Mutating an antibody Fv against an EthD family reductase

The target is an EthD family reductase from Hyphomicrobiales: MIRRVSFIRRKDGITRDEFEAIWTGEHAAIVRQVPGIRGIRFSMIDHLAPADIGWDGVGETWFDTIADADRAFATEPFASRLAVNRPQFIGHAHSCYIVERDPVPPSALANLEEKK

The starting Fv, with VH and VL each numbered sequentially, is: VH: EVQLVESGGGLVQPGGSLRLSCAASGFPIKYFSMHWVRQAPGKGLEWVASIKIGEGSTSYADSVKGRFTISADTSKNTAYLQMNSLRAEDTAVYYCARALYGFYFDSGYYNAFAYWGQGTLVTVSS VL: DIQMTQSPSSLSASVGDRVTITCRASQSIYNNLAWYQQKPGKAPKLLIYSASILQSGVPSRFSGSRSGTDFTLTISSLQPEDFATYYCQQGYSSSGIYTFGQGTKVEIK

Predicted starting complex, target first:
């Protein structure tokens, strides 16, 4: 299983609360219907963190393979729905795929501690 | 289902003008890059023009710059190619194409031409 | 301007053959390359984008690879429906310009 990670900065002229409302509302409703989606996590970056890091949130989506993720986000009607929705709250985003390495599995997340 | 239908092709004399239409259905064109690609009889593909519709930015091949104008009407979900000062070498089948992703989607991947119309023939001859 | 040199211009092959088509960019374009298939009287069809990613619905016998500025389309076992003309395309230019290769016609031997 792979994870697609997106670093997101909100659109100019909206608040962090407005950003979160669209992101976890309408945007999440679209993403949960994307073919092959296995999981979604949207995390707001704590505004009390030191120094301006330039991002407001981190989005994570799980798929079986990179190819499944690429096809899912290019599939209609979801490509079009996302194309309409993103400009409403996203000013800038960067995305990548990550491969997890767990030298010490998170003990507080025992139900997510699946390793092979 | 994504569909693109070109129209407005025909026979025109050198120096004439013609406007091609690309009617889109199944998606809102406002959020995508749209492209015109032409193919002269028996020849290869040649990119002509592109527009990021909601953003309004355009680009043109040197062979058509100053003579052709790409535009769109989002209320009609239609892209256009206005062709002026037509020449014999503009004779081709003209295809419209849509990009794979909306132009606000940061995939990190090349936003290739995923959907194509069936083309409309433009013939420029005396 | 980025030039795309596609080779060969044509080739003859039999069903079951392994076919290789090459495009070379005049400068680095990273993975900003697509491959298209076109049959006579039909619109082009996207096969591969980002040099190596298979478009949805494209058979797995098609693959793409990159080595520096050299890009390769491979058909591992040619089928009757694969006789067509193939084009590479780049769109890396900062000026928003796209360039197709000249095309490679794949014919039955």
């Amino acid at each position: 299983m792979i994870r697609r990670v997106s670093f997101i900065r909100r659109k100019d002229g909206i608040t962090r609360d407005e950003f979160e409302a669209i992101w976890t509302g309408e945007h999440a409703a679209i993403v949960r219907q994307v073919p092959g989606i296995r999981g979604i996590r949207f995390s707001m970056i704590d505004h009390l963190a030191p120094a301006d890091i330039g991002w407001d949130g981190v989005g994570e989506t799980w798929f079986d393979t990179i190819a499944d993720a690429d096809r899912a986000f290019a599939t209609e009607p979801f490509a079009s729905r996302l194309a309409v929705n993103r400009p409403q709250f996203i000013g800038h985003a960067h995305s990548c795929y990550i491969v997890e390495r767990d030298p010490v599995p998170p003990s507080a997340l025992a139900n997510l501690e699946e390793k092979k | 289902e994504v569909q693109l239908v070109e129209s407005g092709g025909g026979l025109v004399q050198p120096g004439g003008s013609l406007r091609l239409s690309c009617a889109a259905s199944g998606f809102p064109i406002k959020y995508f890059s749209m492209h015109w690609v032409r193919q002269a009889p028996g020849k290869g593909l040649e990119w002509v023009a592109s527009i990021k519709i909601g953003e309004g930015s355009t680009s043109y091949a040197d062979s058509v710059k100053g003579r052709f104008t790409i535009s769109a009407d989002t209320s009609k979900n239609t892209a256009y190619l206005q062709m002026n000062s037509l020449r014999a070498e503009d004779t081709a089948v003209y295809y419209c194409a849509r990009a794979l992703y909306g132009f606000y989607f940061d995939s990190g991947y090349y936003n290739a031409f995923a959907y194509w119309g069936q083309g409309t023939l433009v013939t420029v001859s005396s | 301007d980025i030039q795309m040199t596609q080779s060969p211009s044509s080739l003859s092959a039999s069903v079951g053959d392994r076919v290789t088509i090459t495009c070379r960019a005049s400068q680095s374009i990273y993975n900003n390359l697509a491959w298209y298939q076109q049959k006579p009287g039909k619109a082009p069809k996207l096969l591969i984008y980002s040099a190596s990613i298979l478009q949805s619905g494209v058979p797995s016998r098609f693959s793409g690879s990159r080595s520096g500025t050299d890009f390769t389309l491979t058909i591992s076992s040619l089928q009757p429906e694969d006789f067509a003309t193939y084009y590479c395309q780049q769109g890396y230019s900062s000026s928003g310009i796209y360039t197709f290769g000249q095309g490679t016609k794949v014919e039955i031997k």

All structures and binding changes here are a computational model's predictions, not experimental observations.

Is VH Y104N predicted to enhance affinity, reduce it or leave it unchanged? To enhance it. In CDR-H3, Tyr104 rests against the target's Pro87, whereas Asn104 uses its backbone to hydrogen bond with the target's Arg86. VH Asp106 also gains contact with target Ser95. The smaller side chain may let the loop settle more closely, and this design becomes the current lead.

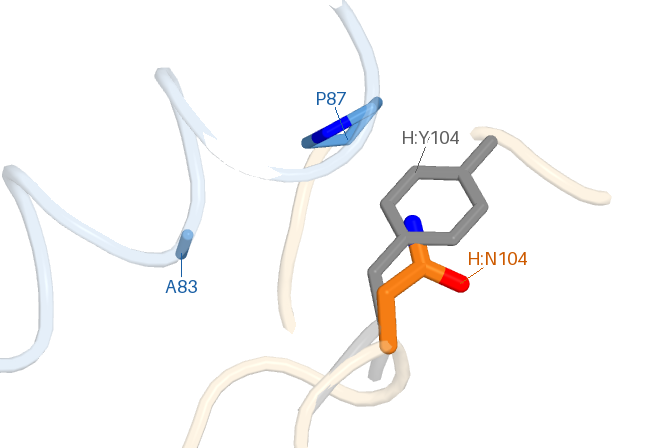
VH Y104N near target Ala83 and Pro87, with the old side chain in gray, the new one in orange and target residues in blue. In every panel, a dashed line is a polar contact in that particular model; the text follows the consensus of the predictions, so the two can differ.

Does VH F105I weaken or strengthen predicted binding? It weakens it. Phe105 in CDR-H3 lies against the target's Arg4, Phe73 and Arg86, neighbors well suited to an aromatic ring. With isoleucine, the model cannot place the antibody reliably. The shorter side chain may fail to span those residues in this version of the loop, so the current lead stays.

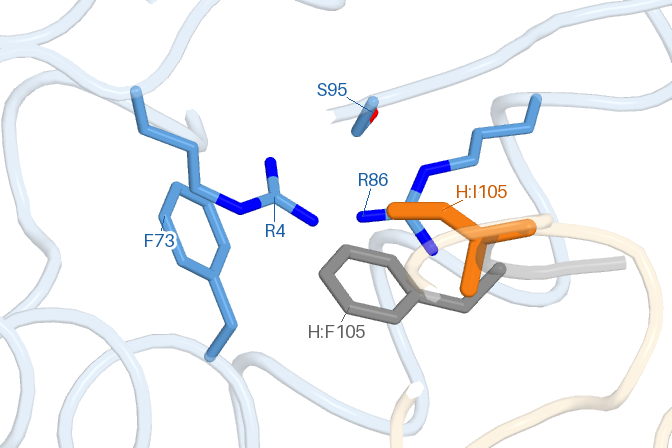
VH F105I with target Arg4, Phe73, Arg86 and Ser95.

Do VH G102P, VH F105I and VL L54I together compromise recognition of the target? No, predicted recognition improves. VH Gly102 only grazes the target's Ala83, but proline sits against both Ala79 and Ala83. VH Ile105 keeps just Arg86 of the phenylalanine's target partners, and position 54 in CDR-L2 retains its backbone hydrogen bond to target Arg71. VH Asn104 gains packing with target Ala83, while VH Tyr31, Phe32 and Tyr109 lose theirs with target Pro87, Ala83 and Tyr97, respectively.

Proline may stiffen CDR-H3 in a shape that accommodates isoleucine, though neither G102P nor L54I is tested alone. All three mutations go forward, including one that was unfavorable by itself.

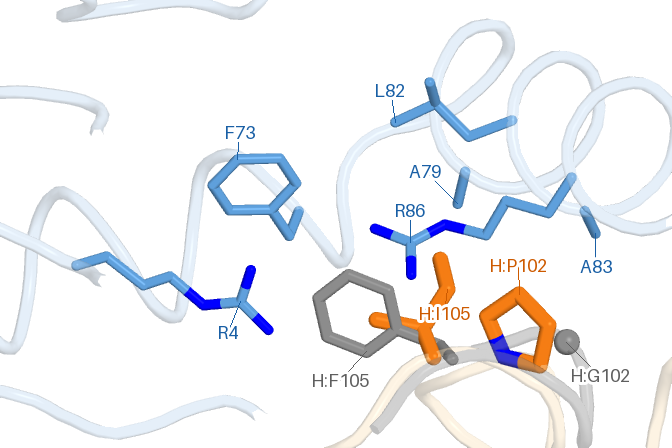
VH F105I and G102P with target Arg4, Phe73, Ala79, Leu82, Ala83 and Arg86.

How does the model classify the effect of VL I53H on affinity? As a reduction. Ile53 in CDR-L2 fits against the target's Ala67 and Asp70, while histidine only brushes Ile66 and Asp70. VL Tyr49 loses its hydrogen bond to the backbone of target Arg71, although VH Tyr109 regains target Tyr97. A flat, polar ring seems a poorer match here than a branched hydrocarbon, and isoleucine stays.

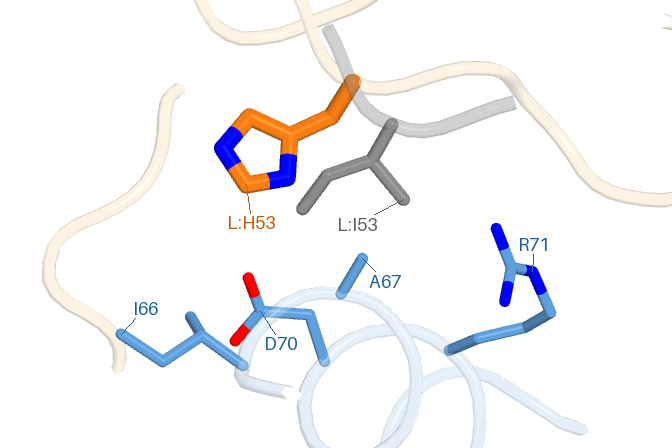
VL I53H with target Ile66, Ala67, Asp70 and Arg71.

Is binding expected to be stronger or weaker with VH L100Y? Much weaker. Either residue at this CDR-H3 position contacts the target's Ala74, but the surroundings change. VH Pro28 picks up target Ser80, and VH Tyr101 and VL Tyr49 make new contacts with target Asp70. Meanwhile, VH Asp106 loses target Ser95, VL Ile53 loses target Asp70, and the VL Tyr49 hydrogen bond disappears. The larger ring probably pushes its neighbors out of position, so leucine is kept.

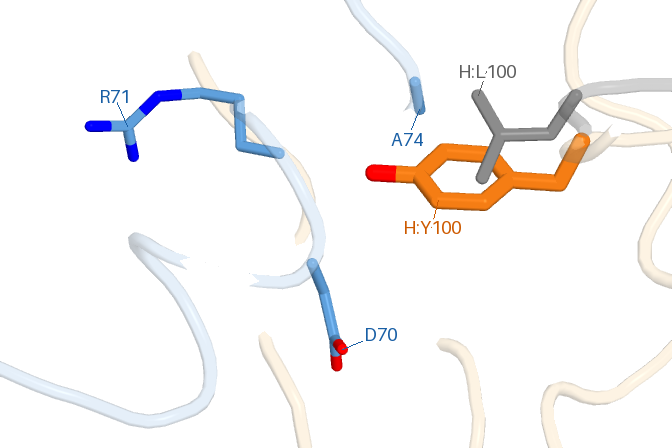
VH L100Y with target Asp70, Arg71 and Ala74.

Does recognition suffer when VH Y31Q, N104K and Y110F are combined? Yes, it is predicted to suffer badly. In the current lead, VH Tyr31 in CDR-H1 covers the target's Ala83 and Val84. VH Asn104 nestles against Ala83 and hydrogen bonds to its backbone, and VH Tyr110 lightly touches target Asp70. The triple mutant has no dependable modelled arrangement. Losing a ring over a hydrophobic patch could hurt, as could putting lysine near target Arg86, but the effects cannot be separated. None of the three is kept.

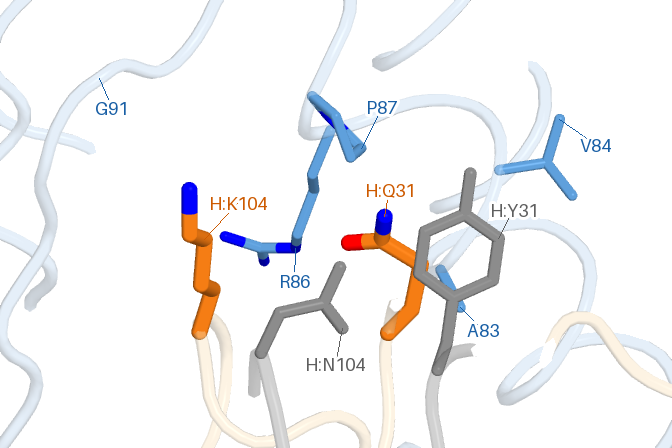
VH Y31Q and N104K with target Ala83, Val84, Arg86, Pro87 and Gly91.

Would VH Y115S raise, lower or preserve affinity? The prediction lowers it sharply. Tyr115, at the end of CDR-H3, only skims the target's Glu76, and serine makes no lasting contact. Further away, VH Asp106 loses target Ser95 and VL Tyr49 loses its bond to the backbone of target Arg71. Such a faint direct contact hardly explains the drop, so the ring may be supporting the loop itself. Tyrosine remains.

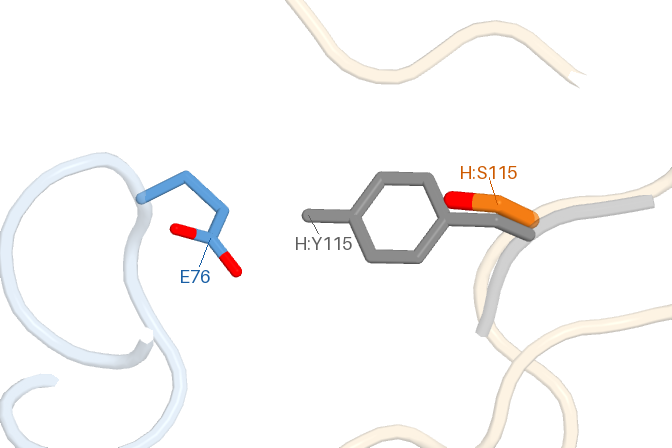
VH Y115S with target Glu76.

Does VH N104R strengthen or weaken the modelled interaction? It weakens it greatly. Asparagine fits against the target's Ala83 and bonds to its backbone, whereas arginine leaves the binding geometry uncertain. With tyrosine tolerated here and asparagine preferred, bulk alone is an unlikely cause. A long, positive side chain near target Arg86 is a better candidate, and would also fit the design containing lysine. Asn104 stays.

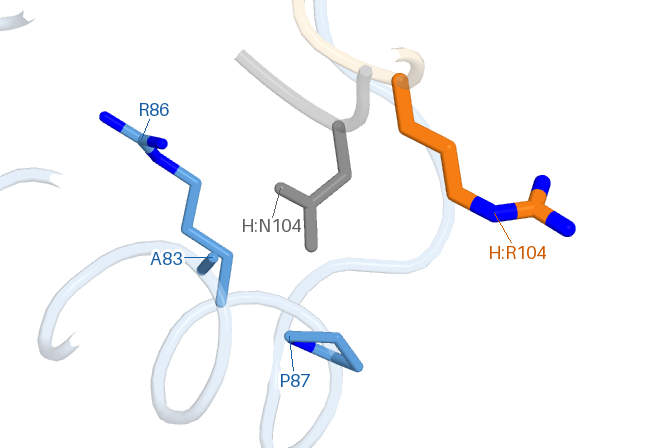
VH N104R with target Ala83, Arg86 and Pro87.

Is recognition impaired by VH F32V? Yes, severely, according to the prediction. Phe32 in CDR-H1 makes only glancing contact with the target's Glu76 and Ser80, and valine just reaches Ala83, but the antibody shifts on the target. VH Val2 leaves target Glu76, VH Tyr31 trades target Ala83 and Val84 for Pro87, and VH Phe103 meets target Leu82 and Ala83. The ring at 32 appears to keep its neighbors aligned, and it is retained.

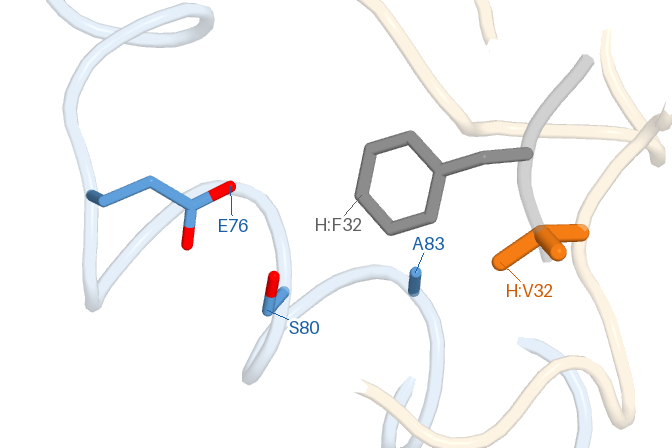
VH F32V with target Glu76, Ser80 and Ala83.

Does VL Y49F count as a gain, a loss or no change in predicted affinity? A gain, and it joins the current lead. This framework tyrosine hydrogen bonds to the backbone of the target's Arg71. Phenylalanine lacks the hydroxyl and instead lies against target Asp70 and Arg71. A buried hydroxyl must give up its bonds to water, so close packing may be the better bargain. This also suggests that losing the same bond does not by itself explain the earlier drops.

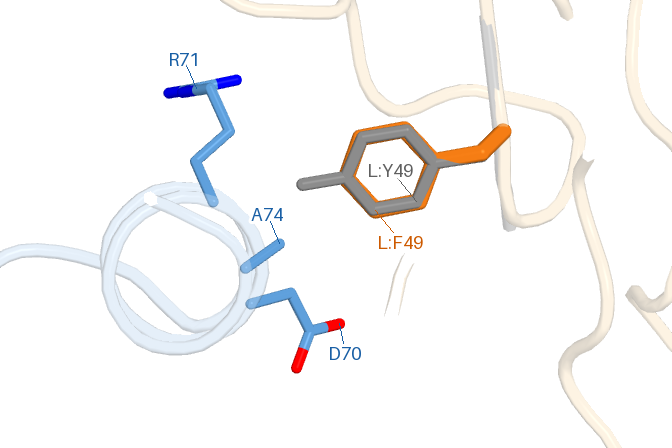
VL Y49F with target Asp70, Arg71 and Ala74.

Do VH Y101R and D106I tighten or loosen binding? They are predicted to loosen it considerably. VH Tyr101 hydrogen bonds to the backbone of the target's Asp70 and packs against Asp70, Phe73 and Ala74; arginine keeps only Ala74. VH Asp106 sits against target Ser95 and makes hydrogen bonds with its backbone and with target Arg4, while isoleucine merely brushes Arg4 and Phe73. Two CDR-H3 anchors are disrupted at once, so their shares of the loss are unclear. Both mutations are dropped.

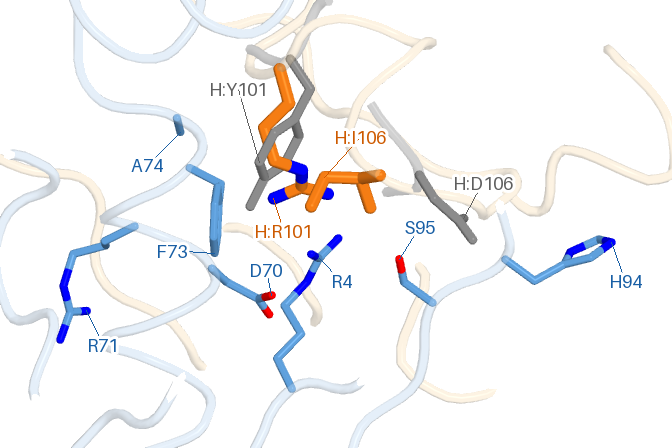
VH Y101R and D106I with target Arg4, Asp70, Arg71, Phe73, Ala74, His94 and Ser95.

Does VH Y101L alone compromise recognition? Yes, the computed loss is large. Like arginine, leucine holds on to the target's Ala74 but gives up Phe73 and both the packing and the hydrogen bond at Asp70. VH Asp106 also loses its packing on target Ser95. Hydrophobicity alone seems insufficient: tyrosine offers a broad ring and a hydrogen-bonding tip together, and it stays.

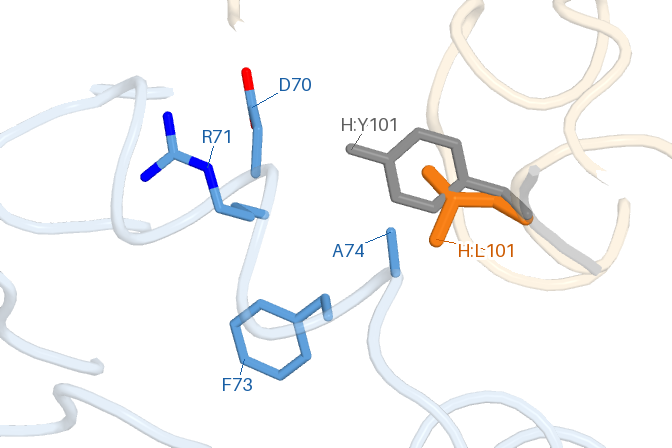
VH Y101L with target Asp70, Arg71, Phe73 and Ala74.

Is VH R98H expected to help, harm or have no effect on affinity? To harm it greatly. Arg98, at the base of CDR-H3, forms a salt bridge with the target's Glu76. With histidine, the model finds no convincing placement for the antibody. Histidine is shorter and mostly uncharged at neutral pH, so it probably cannot sustain that pairing. The current lead keeps arginine.

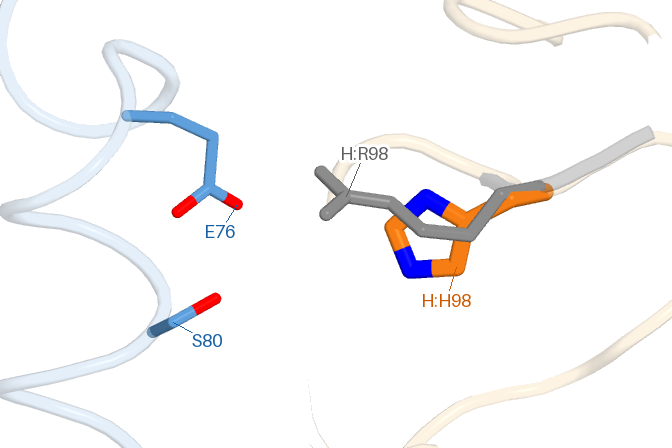
VH R98H, overlaid on the earlier design's pose, with target Glu76 and Ser80.

Do VH S33T and F103D weaken or strengthen binding? They strengthen it in the model, and both enter the current lead. Neither position 33 in CDR-H1 nor position 103 in CDR-H3 touches the target consistently, before or after mutation, so contacts do not explain the gain. A change in loop shape or overall charge is possible, and neither mutation can be credited separately.

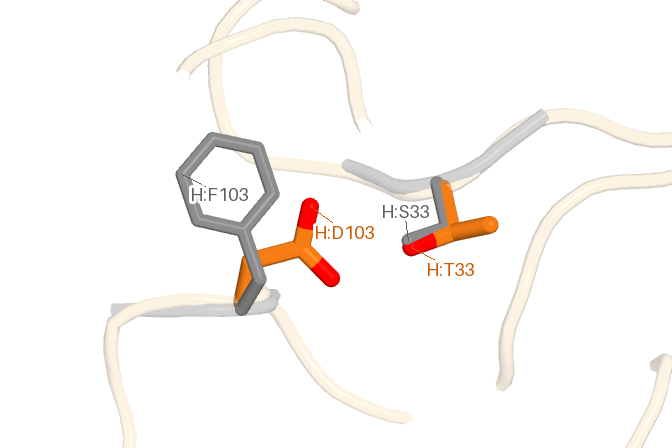
VH S33T and F103D, with no target residue near enough to be drawn.

Does VH Y115K hinder recognition of the target? Yes, predicted recognition declines. Tyr115 now lightly touches the target's Ala74 and Glu76, and lysine makes no persistent contact despite the nearby negative charge. As with serine, the missing ring may leave the loop less well supported. Tyrosine is kept.

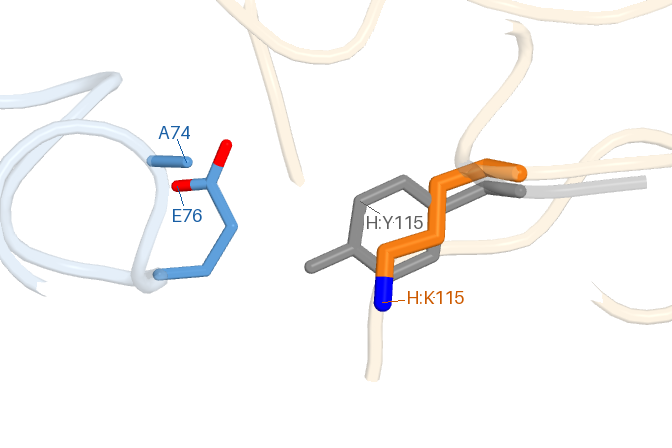
VH Y115K with target Ala74 and Glu76.

Does VH R98E increase, decrease or maintain computed affinity? It decreases it steeply. Glutamate replaces the positive half of the salt bridge to the target's Glu76 with a like charge, and no reliable complex emerges. Together with the histidine result, this points to a need for a long, positive side chain. Arg98 stays.

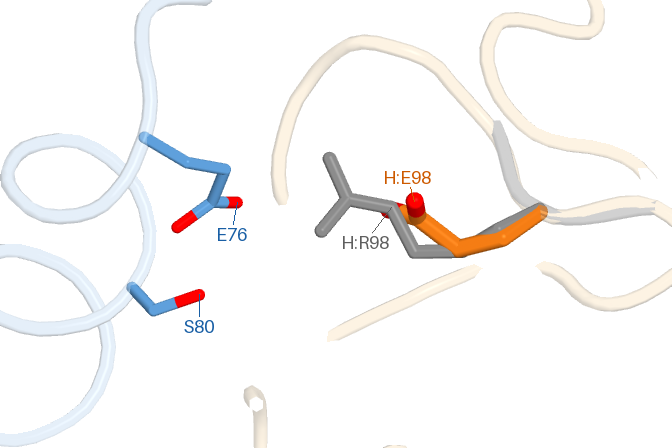
VH R98E, superimposed on the earlier design's pose, with target Glu76 and Ser80.

The best design overall carries VH S33T, G102P, F103D, Y104N and F105I, plus VL Y49F and L54I. It is predicted to bind far better than the starting Fv, and its interface is modelled with confidence.

Its sequence is: VH: EVQLVESGGGLVQPGGSLRLSCAASGFPIKYFTMHWVRQAPGKGLEWVASIKIGEGSTSYADSVKGRFTISADTSKNTAYLQMNSLRAEDTAVYYCARALYPDNIDSGYYNAFAYWGQGTLVTVSS VL: DIQMTQSPSSLSASVGDRVTITCRASQSIYNNLAWYQQKPGKAPKLLIFSASIIQSGVPSRFSGSRSGTDFTLTISSLQPEDFATYYCQQGYSSSGIYTFGQGTKVEIK

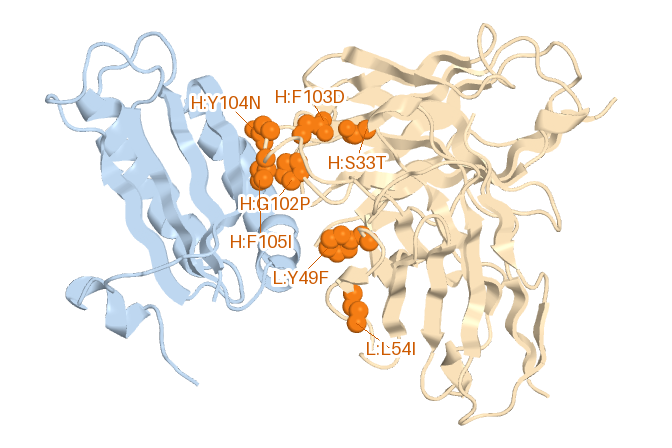
The whole final complex, with the target in pale blue, the binder in pale orange and side chains that differ from the start as orange spheres.

The predictions favor a binder that fits closely along the target's helical surface from Ala67 to Arg86. Target Glu76 wants arginine at VH 98. Target Asp70, Phe73 and Ala74 suit the ring and hydroxyl of VH Tyr101, with leucine beside it at VH 100. Around target Ala67, Asp70 and Arg71, nonpolar packing by VL Ile53 and Phe49 is preferred.

Further along, VH Tyr31 covers target Ala83 and Val84, VH Pro102 meets Ala79 and Ala83, and the small, neutral VH Asn104 hydrogen bonds with Ala83 and Arg86. VH Asp106 adds a polar link to the strand at target Ser95. VH Ile105, which ends up against target Leu82, is favored only alongside its accompanying mutations.

The model disfavors removing or reversing the charge at VH 98, a long positive side chain at VH 104, a bulky ring at VH 100, histidine at VL 53 and the loss of tyrosine at VH 101. It also favors keeping the aromatic rings at VH 32 and 115, which seem to matter far more than their light contacts with the target suggest.